The target is a PAS domain-containing protein from Oceanibaculum, and the binder is a nanobody; in both, residues are numbered sequentially along the chain shown.

Target sequence: MTGLPTDGQVIDPEPSLLAPALQPLLAYWKSRGSDERLPARADIDPLDIPRLLPFLYLVDVERQSGGTAPYRFRYRLVGTGIVERNGGDPTGHYLDDFENRPFHETIVADYTRCAMEKLPVAASRRFMDSSGRHWPYQRLVLPLSENGLDVNMLLGGNAFGDKPEPRGRRGR

Starting nanobody: QVQLQESGGGLVQAGGSLRLSCVASGRTISTDAVVWFRQAPGKERKFVAAILGSSTDYAESVKGRFTISRDNAKNTVHLQMNSLKPEDTAVYYCHSVDAYTAEDYWGKGTQVTVSS

Folding the sequences together gives this model.
């Protein structure tokens, strides 16, 4: 008996394990902080890495007291490569607004882990395009902090695969 | 063959206005991330303005004076430059990044000279 399909896996955020497009993003983020202090939003200028702009996003992290989740996430800036593949621009929306989209739970998990652990999170994931095809991609999520301690924003980057995953066929 | 061509540069008095255009041929740039940079003589290239999806961003030195926009019918990105200052004198380059392949393209630049 086989289990349900999974949405990929978390990977170690090591330069050699990241897609080539994400390696400079991790290096840039590291250069803006230290082992002792997370970068602030003001330390990050996405235009220092202009070739990555279509694949970057910024997410506000709002802490919640009570309820079922410790955080809410709101998209502040989303690159055109993500908008085109998403089939819409989520800028200004909360991640909650997309709770019925495929793979929503793994996005919530990756952002939550990044905010809570205050460390980079990398994962191999999937997205569904407007025609219903699934595509592989890597996600790198990086914590930012105004006070050096509490995460208040995430800097994300996606590296998209070149080919869609095969569609399912009749069972065998 | 893909080409980006900037135009609209020239000589202008301080306080004046210019409108730069970056037109693409050989491909459509309507979904690209497009950035204007500028380079003054003997200086490094510096960011001016970017347009990404529904988002725009500006260097602090040009906020409120410059506006970036897209005209997809003409396959063109514009930079409206108002209240020009001598320190805006530079060669202005457009840079476009394909949203799917991450291939990038540079224009050859257009000179802007602001006299006092």
């Amino acid at each position: 008996m086989t289990g349900l399909p999974t949405d990929g896996q978390v990977i170690d955020p090591e330069p050699s394990l990241l897609a080539p497009a994400l390696q400079p993003l991790l290096a840039y983020w590291k250069s803006r902080g230290s082992d002792e202090r997370l970068p602030a939003r003001a330390d990050i200028d996405p235009l220092d890495i202009p070739r990555l702009l279509p694949f970057l996003y910024l997410v506000d992290v709002e802490r919640q007291s009570g309820g079922t989740a410790p955080y809410r996430f709101r998209y502040r800036l989303v690159g055109t490569g993500i908008v085109e593949r998403n089939g819409g621009d989520p800028t200004g929306h909360y991640l909650d607004d997309f709770e019925n989209r495929p793979f929503h739970e793994t996005i919530v998990a990756d952002y939550t882990r990044c905010a809570m652990e205050k460390l980079p999170v990398a994962a191999s994931r999937r997205f569904m395009d407007s025609s219903g095809r699934h595509w592989p991609y890597q996600r790198l999520v990086l914590p930012l902090s105004e006070n050096g301690l509490d995460v208040n924003m995430l800097l994300g980057g996606n590296a998209f695969g070149d080919k869609p995953e095969p569609r399912g066929r009749r069972g065998r | 063959q893909v080409q980006l061509q900037e135009s609209g540069g020239g000589l202008v008095q301080a306080g004046g206005s210019l409108r730069l255009s970056c037109v693409a041929s050989g491909r459509t740039i309507s979904t690209d991330a497009v950035v204007w940079f500028r380079q003054a003589p003997g200086k490094e290239r510096k960011f001016v303005a970017a347009i990404l999806g529904s988002s725009t961003d500006y260097a602090e030195s040009v906020k409120g004076r410059f506006t970036i926009s897209r005209d997809n019918a003409k396959n063109t990105v514009h930079l409206q430059m108002n209240s020009l200052k001598p320190e805006d004198t530079a060669v202005y380059y457009c840079h476009s990044v394909d949203a799917y392949t991450a291939e990038d393209y540079w224009g050859k630049g257009t000179q802007v000279t602001v006299s006092s």

Nobody has measured how tightly any of these proteins bind: every structure and every verdict on binding below is a computed prediction.

The first mutant carries His95Ile, in CDR3 of the binder. In the starting design, His95 rests against Pro50 on a helix of the target. Shown here is this binder carrying His95Ile, which is predicted to outperform the starting design by a wide margin, so it becomes the running best. Ile95 itself only grazes the target's Leu47, while the binder's Ser55 settles against Thr91 elsewhere. The local contacts shrink, so they don't explain the gain; one plausible factor is that an aliphatic side chain suits these nonpolar surroundings better than a polar ring.

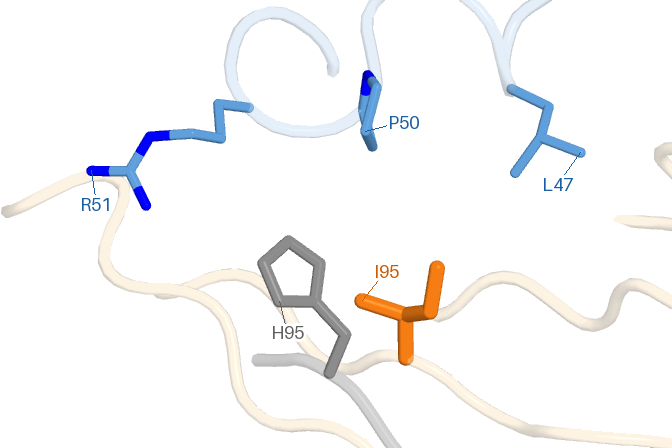
His95Ile near target residues Leu47, Pro50 and Arg51, with the old side chain in gray, the new one in orange and the target in blue. These views use one predicted model apiece and draw its polar contacts as dashes; a bond that most other predictions lack is treated as absent in the text.

The next mutant has Tyr100Arg, also in CDR3. Tyr100 hydrogen-bonds to the target's Glu84 and lies against both Glu84 and Arg85, neighbors on a helix. Swapping in Tyr100Arg is predicted to leave a much weaker binder, and the running best stays as it was. Arg100 does form a salt bridge with Glu84, but contact with Arg85 disappears, as does the packing of the binder's Thr31 against Glu84. The new charge pairing probably doesn't make up for the lost aromatic ring, and it places a positive charge near Arg85.

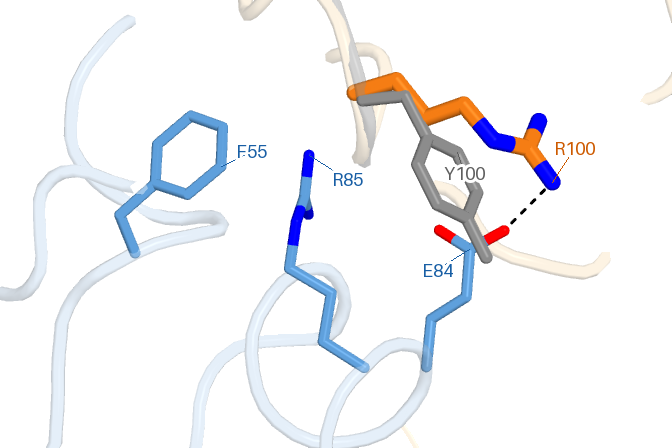
Tyr100Arg near target residues Phe55, Glu84 and Arg85.

Asp32Asn comes next, in CDR1. Asp32 lies at the edge of the interface, just reaching the target's Thr80. It would seem that Asp32Asn leaves predicted affinity for the target lower, so it is not kept. Asn32 makes the same slight contact with Thr80. Nearby, the binder's Ala33 loses its packing against Pro54, while Leu52 gains some against Leu53. Since the two side chains are nearly the same size, the missing negative charge is a reasonable suspect, though the contacts don't show how it would act.

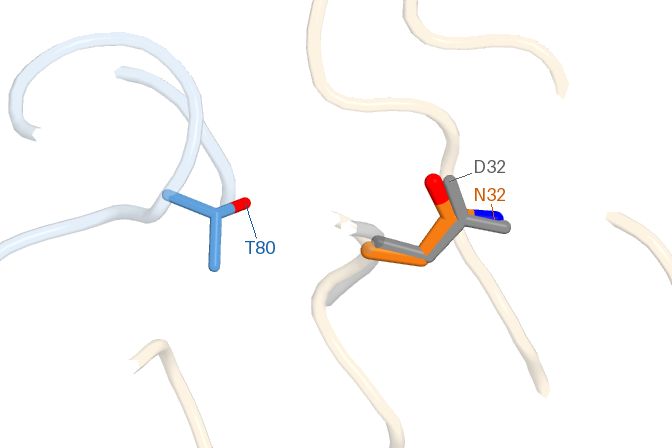
Asp32Asn near target residue Thr80.

This mutant combines Thr31Trp + Glu103Asp. In the running best, Thr31 in CDR1 makes a backbone hydrogen bond to the target's Thr80 and sits against Glu84; Glu103 in CDR3 has only a marginal contact with Arg51. Entry note: the Thr31Trp + Glu103Asp variant is predicted to bind the target far less tightly than the running best, which stands. The model can't place either new side chain reliably, so there are no new contacts to interpret. Tryptophan is much bulkier than threonine and may not fit, but the pair was never split, so the blame can't be assigned.

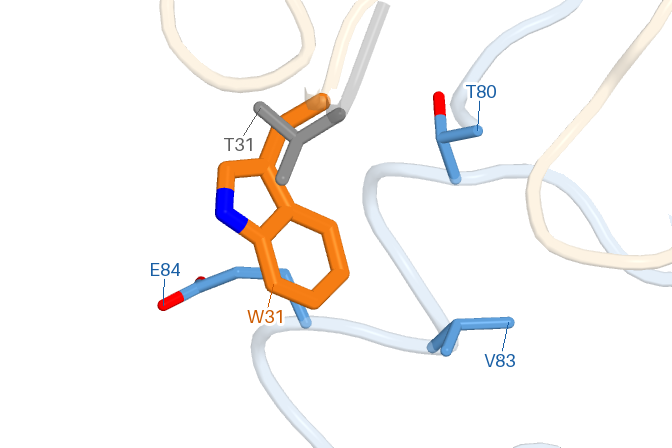
Thr31Trp near target residues Thr80, Val83 and Glu84.

Ser55Trp falls in CDR2. Ser55 nestles against the target's Leu77 and Thr91, and its side chain hydrogen-bonds to the backbone of Val78, on the same strand as Leu77. Shown here is this binder carrying Ser55Trp, which is predicted to fall far short of the running best and is dropped. The predicted position of Trp55 is too uncertain to read contacts from. Size is the likeliest problem: a small polar residue has given way to the largest side chain of all.

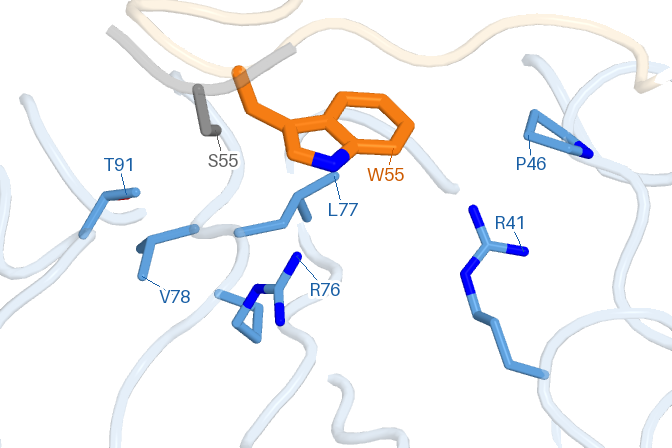
Ser55Trp near target residues Arg41, Pro46, Arg76, Leu77, Val78 and Thr91.

Ala99Ile is a CDR3 change. Ala99 lies against the target's Thr80 and makes a backbone hydrogen bond to Arg85. Swapping in Ala99Ile is expected to leave a much weaker binder, and the running best is unchanged. No trustworthy placement of Ile99 emerges. The added bulk may be more than this close-packed spot can take, which would also put the neighboring backbone hydrogen bond at risk.

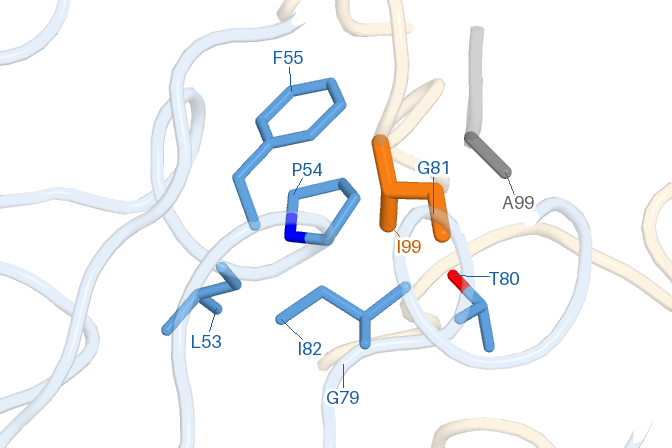
Ala99Ile laid onto the earlier design's pose, near target residues Leu53, Pro54, Phe55, Gly79, Thr80, Gly81 and Ile82.

The next mutant joins Thr31Asn + Thr56Lys. Thr31 has its backbone hydrogen bond to Thr80 and its packing against Glu84, while Thr56 in CDR2 lightly brushes the target's Leu77. It would seem that Thr31Asn + Thr56Lys leaves predicted affinity much lower, so neither change is carried forward. Asn31 keeps both old contacts and adds a hydrogen bond to Glu84, so position 31 offers no obvious explanation. Lys56 finds no lasting partner on the target. A charged side chain replacing a neutral one beside nonpolar Leu77 could be costly, but the two changes are not tested apart.

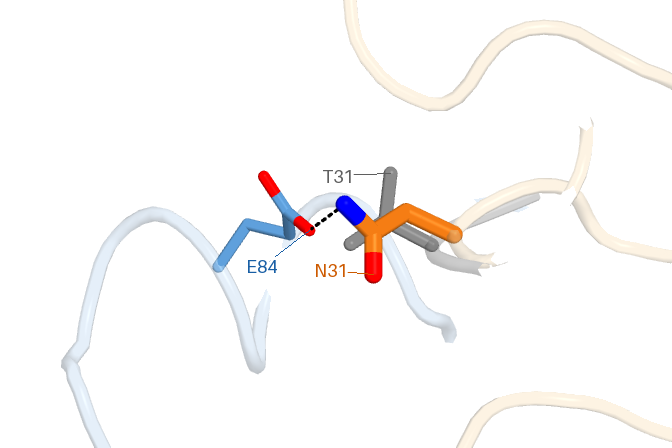
Thr31Asn near target residue Glu84.

Ser54Thr + Ser55Gly changes two neighbors in CDR2. Ser54 hydrogen-bonds to the target's Asp89 through both backbone and side chain; Ser55 packs against Leu77 and Thr91 and hydrogen-bonds to the backbone of Val78. Entry note: the Ser54Thr + Ser55Gly variant is predicted to bind the target more tightly than the running best, and takes its place. Thr54 keeps both hydrogen bonds and adds packing against Asp89. Gly55 gives up the bond to Val78 and makes only passing contact with Leu77, Asp89 and Thr91. Threonine's extra methyl group may help, but the share owed to each change is unknown.

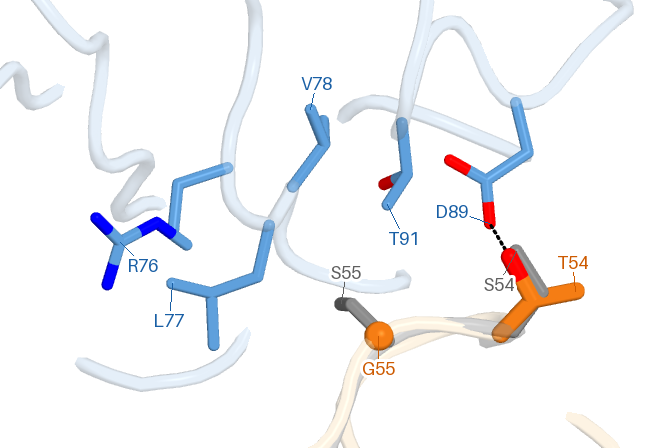
Ser54Thr and Ser55Gly near target residues Arg76, Leu77, Val78, Asp89 and Thr91.

Asp98Gln is in CDR3. Asp98 is at most a fringe contact, skimming the target's Pro54 and Phe55. Shown here is this binder carrying Asp98Gln, which is predicted to do far worse than the running best, so Asp98 remains. Gln98 still skims Pro54, but changes appear around it: the binder's Ala33 loses its packing against Leu53 and Pro54, and Val97 loses Arg51. So large a drop is hard to explain from such faint direct contacts; losing a negative charge in the neighborhood of Arg51 may contribute.

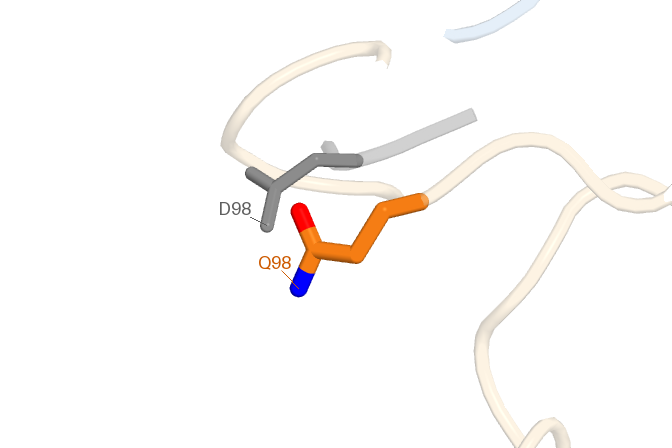
Asp98Gln, with no target residue close enough to be drawn.

Ala33Val is a CDR1 change. Ala33 sits against the target's Leu53 and Pro54 and makes a backbone hydrogen bond to Thr80. Swapping in Ala33Val is predicted to leave a stronger binder, which becomes the running best. Val33 stays against Leu53 and Pro54, though its backbone hydrogen bond to Thr80 is no longer seen. The binder's Asp57 picks up contact with Leu77, while Leu52 loses its contacts with Leu53 and Leu77. A slightly larger nonpolar side chain probably suits this nonpolar patch.

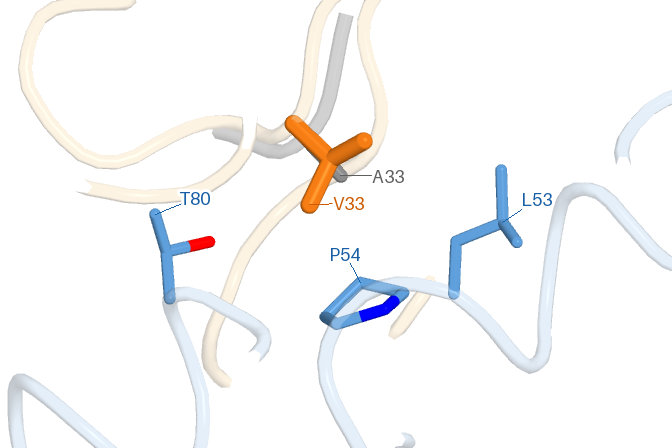
Ala33Val near target residues Leu53, Pro54 and Thr80.

Next comes Thr31Arg + Tyr100Lys. Both old residues meet Glu84: Thr31 packs against it while its backbone bonds to Thr80, and Tyr100 hydrogen-bonds to it and also covers Arg85. It would seem that Thr31Arg + Tyr100Lys leaves predicted affinity lower, and the running best holds. Arg31 keeps its neighbor's contacts and gains a salt bridge with Glu84, yet Lys100 merely skims Phe55 and Glu84. The binder's Ala99 also loses its backbone hydrogen bond to Arg85. The missing tyrosine ring may outweigh the new salt bridge, although the changes came together.

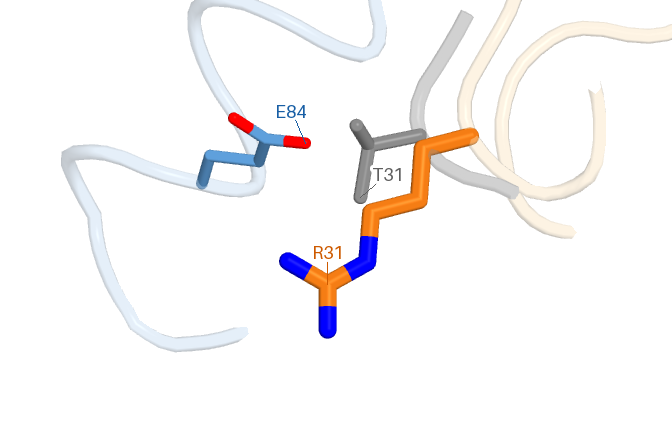
Thr31Arg near target residue Glu84.

Asp57Glu lies in CDR2. Asp57 forms a salt bridge with the target's Arg41 and rests against Leu77. Entry note: the Asp57Glu variant is predicted to bind the target about as tightly as the running best, so Asp57 is retained. Glu57 preserves the salt bridge and now packs against Arg41 instead of Leu77. The binder's Leu52 gains Leu53 and Leu77, while Phe47 loses Leu47. Both residues carry the same negative charge, which likely matters more here than the difference in length.

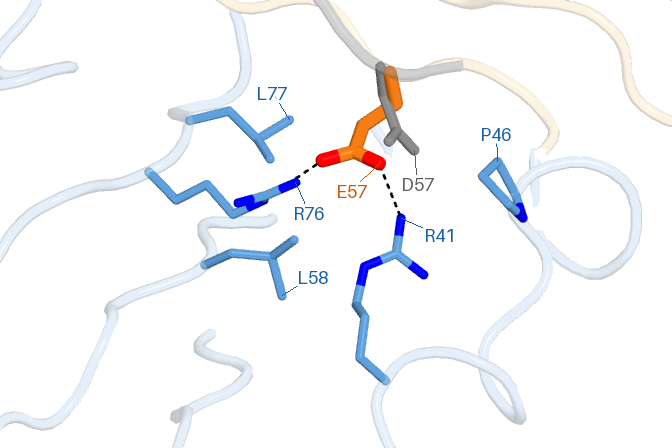
Asp57Glu near target residues Arg41, Pro46, Leu58, Arg76 and Leu77.

This mutant carries Thr31Ala + Tyr100Lys, again affecting the two residues that meet Glu84, with Thr31 also bonded to Thr80 and Tyr100 also lying on Arg85. Shown here is this binder carrying Thr31Ala + Tyr100Lys, which is predicted to underperform the running best and is set aside. Ala31 keeps the backbone hydrogen bond to Thr80 but not the packing on Glu84. Lys100 again has only weak contact with Phe55 and Glu84, and Ala99 again loses its bond to Arg85. Lysine lacks tyrosine's aromatic surface, a likely handicap, though no mutant tests it alone.

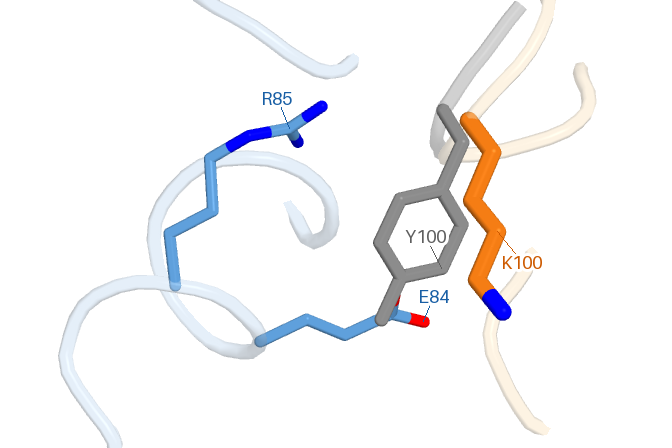
Tyr100Lys near target residues Glu84 and Arg85.

Val33Tyr returns to CDR1, where Val33 lies against the target's Leu53 and Pro54. Swapping in Val33Tyr is predicted to leave a far weaker binder, so valine stays. The whole binder shifts in the model. Tyr33 now meets Pro46 and Leu53, while Thr31 loses both its backbone hydrogen bond to Thr80 and its packing on Glu84. The large ring is probably too big for the space that valine fills.

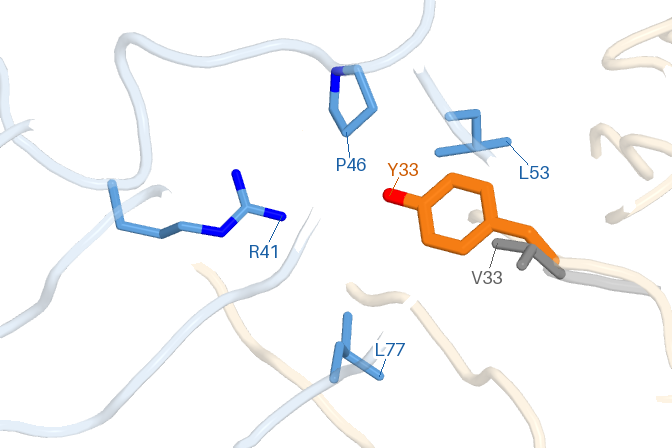
Val33Tyr, with the old binder laid onto the new pose, near target residues Arg41, Pro46, Leu53 and Leu77.

Gly55Ser + Tyr100Ser pairs a CDR2 change with one in CDR3. Gly55 has light contact with Leu77, Asp89 and Thr91; Tyr100 has its hydrogen bond to Glu84 and its packing on Glu84 and Arg85. It would seem that Gly55Ser + Tyr100Ser leaves predicted affinity far lower, and the running best is kept. Ser55 regains packing on Leu77 and Thr91 and the hydrogen bond to Val78's backbone. Ser100, however, touches Phe55, Glu84 and Arg85 only lightly. Serine is too small to replace tyrosine's surface, which may be the larger loss.

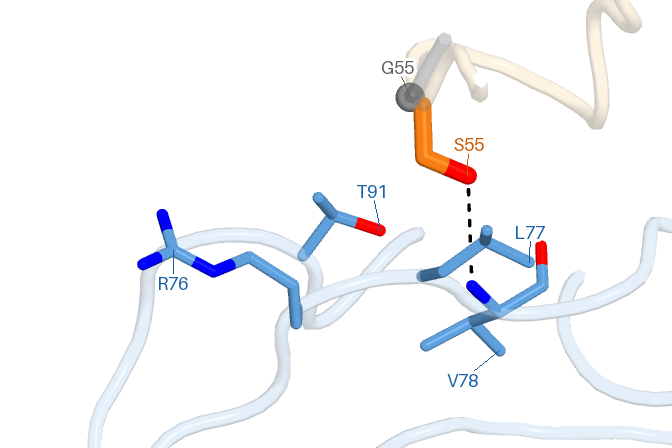
Gly55Ser near target residues Arg76, Leu77, Val78 and Thr91.

Gly55Asp + Tyr100Asp alters the same two positions, with the same starting contacts: light ones for Gly55, and for Tyr100 a hydrogen bond and broad packing at Glu84 and Arg85. Entry note: the Gly55Asp + Tyr100Asp variant is predicted to bind the target far less tightly than the running best, which remains in place. Neither aspartate is placed with any certainty. Like charges repel, so acids near the target's Asp89 and Glu84 are a plausible problem, but the effects can't be separated.

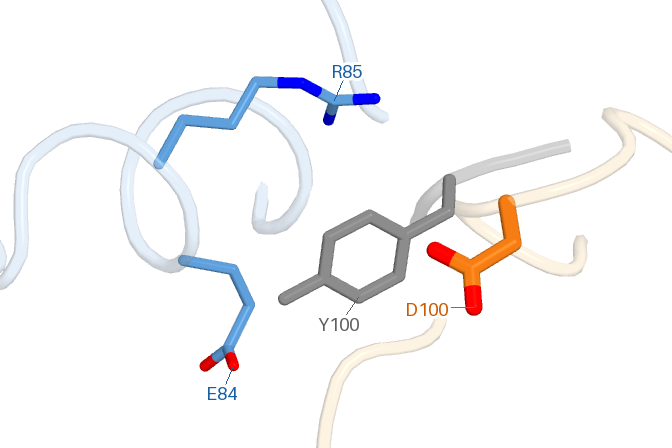
Tyr100Asp laid onto the earlier design's pose, near target residues Glu84 and Arg85.

The overall best is therefore the mutant carrying His95Ile + Ser54Thr + Ser55Gly + Ala33Val, predicted to be a far stronger binder than the starting design.

Final nanobody: QVQLQESGGGLVQAGGSLRLSCVASGRTISTDVVVWFRQAPGKERKFVAAILGTGTDYAESVKGRFTISRDNAKNTVHLQMNSLKPEDTAVYYCISVDAYTAEDYWGKGTQVTVSS

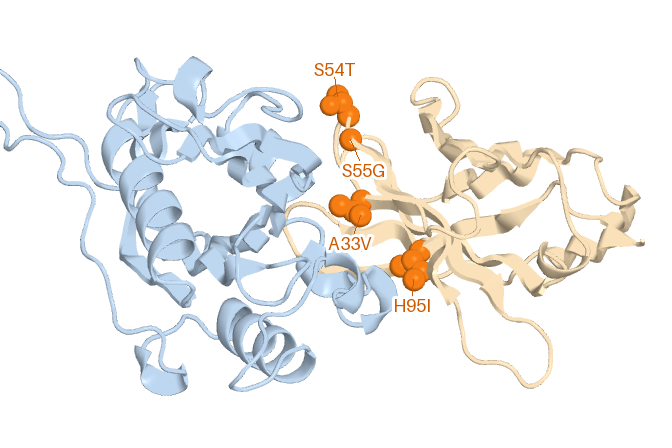
The whole final complex, with the target in pale blue, the binder in pale orange and the side chains that differ from the start as orange spheres.

What the predictions favor on this target is a binder that matches each patch in size and charge. Around Leu53 and Pro54, position 33 wants a modest nonpolar side chain: valine beats alanine, and tyrosine is far too much. Position 95 prefers isoleucine to histidine. Position 99 should stay small, since isoleucine there fares badly. Facing Glu84 and Arg85, position 100 favors tyrosine; arginine fails by itself, while lysine, serine and aspartate fail only in company, so their individual costs are less certain. Thr31 is also best left alone, though every change to it came with another.

In CDR2, Thr54 with Gly55 is the favored pair facing Asp89, and tryptophan at 55 is to be avoided; serine and aspartate there remain unresolved because Tyr100 changed too. Position 57 needs an acid for Arg41, and aspartate and glutamate serve equally well. Asp104 pairs with Arg51 in the final model, though no mutant tests it. Asp32 and Asp98 are worth keeping despite their faint contacts. The broader caution is that a new salt bridge or hydrogen bond is no guarantee of a better binder if it costs well-fitted surface elsewhere.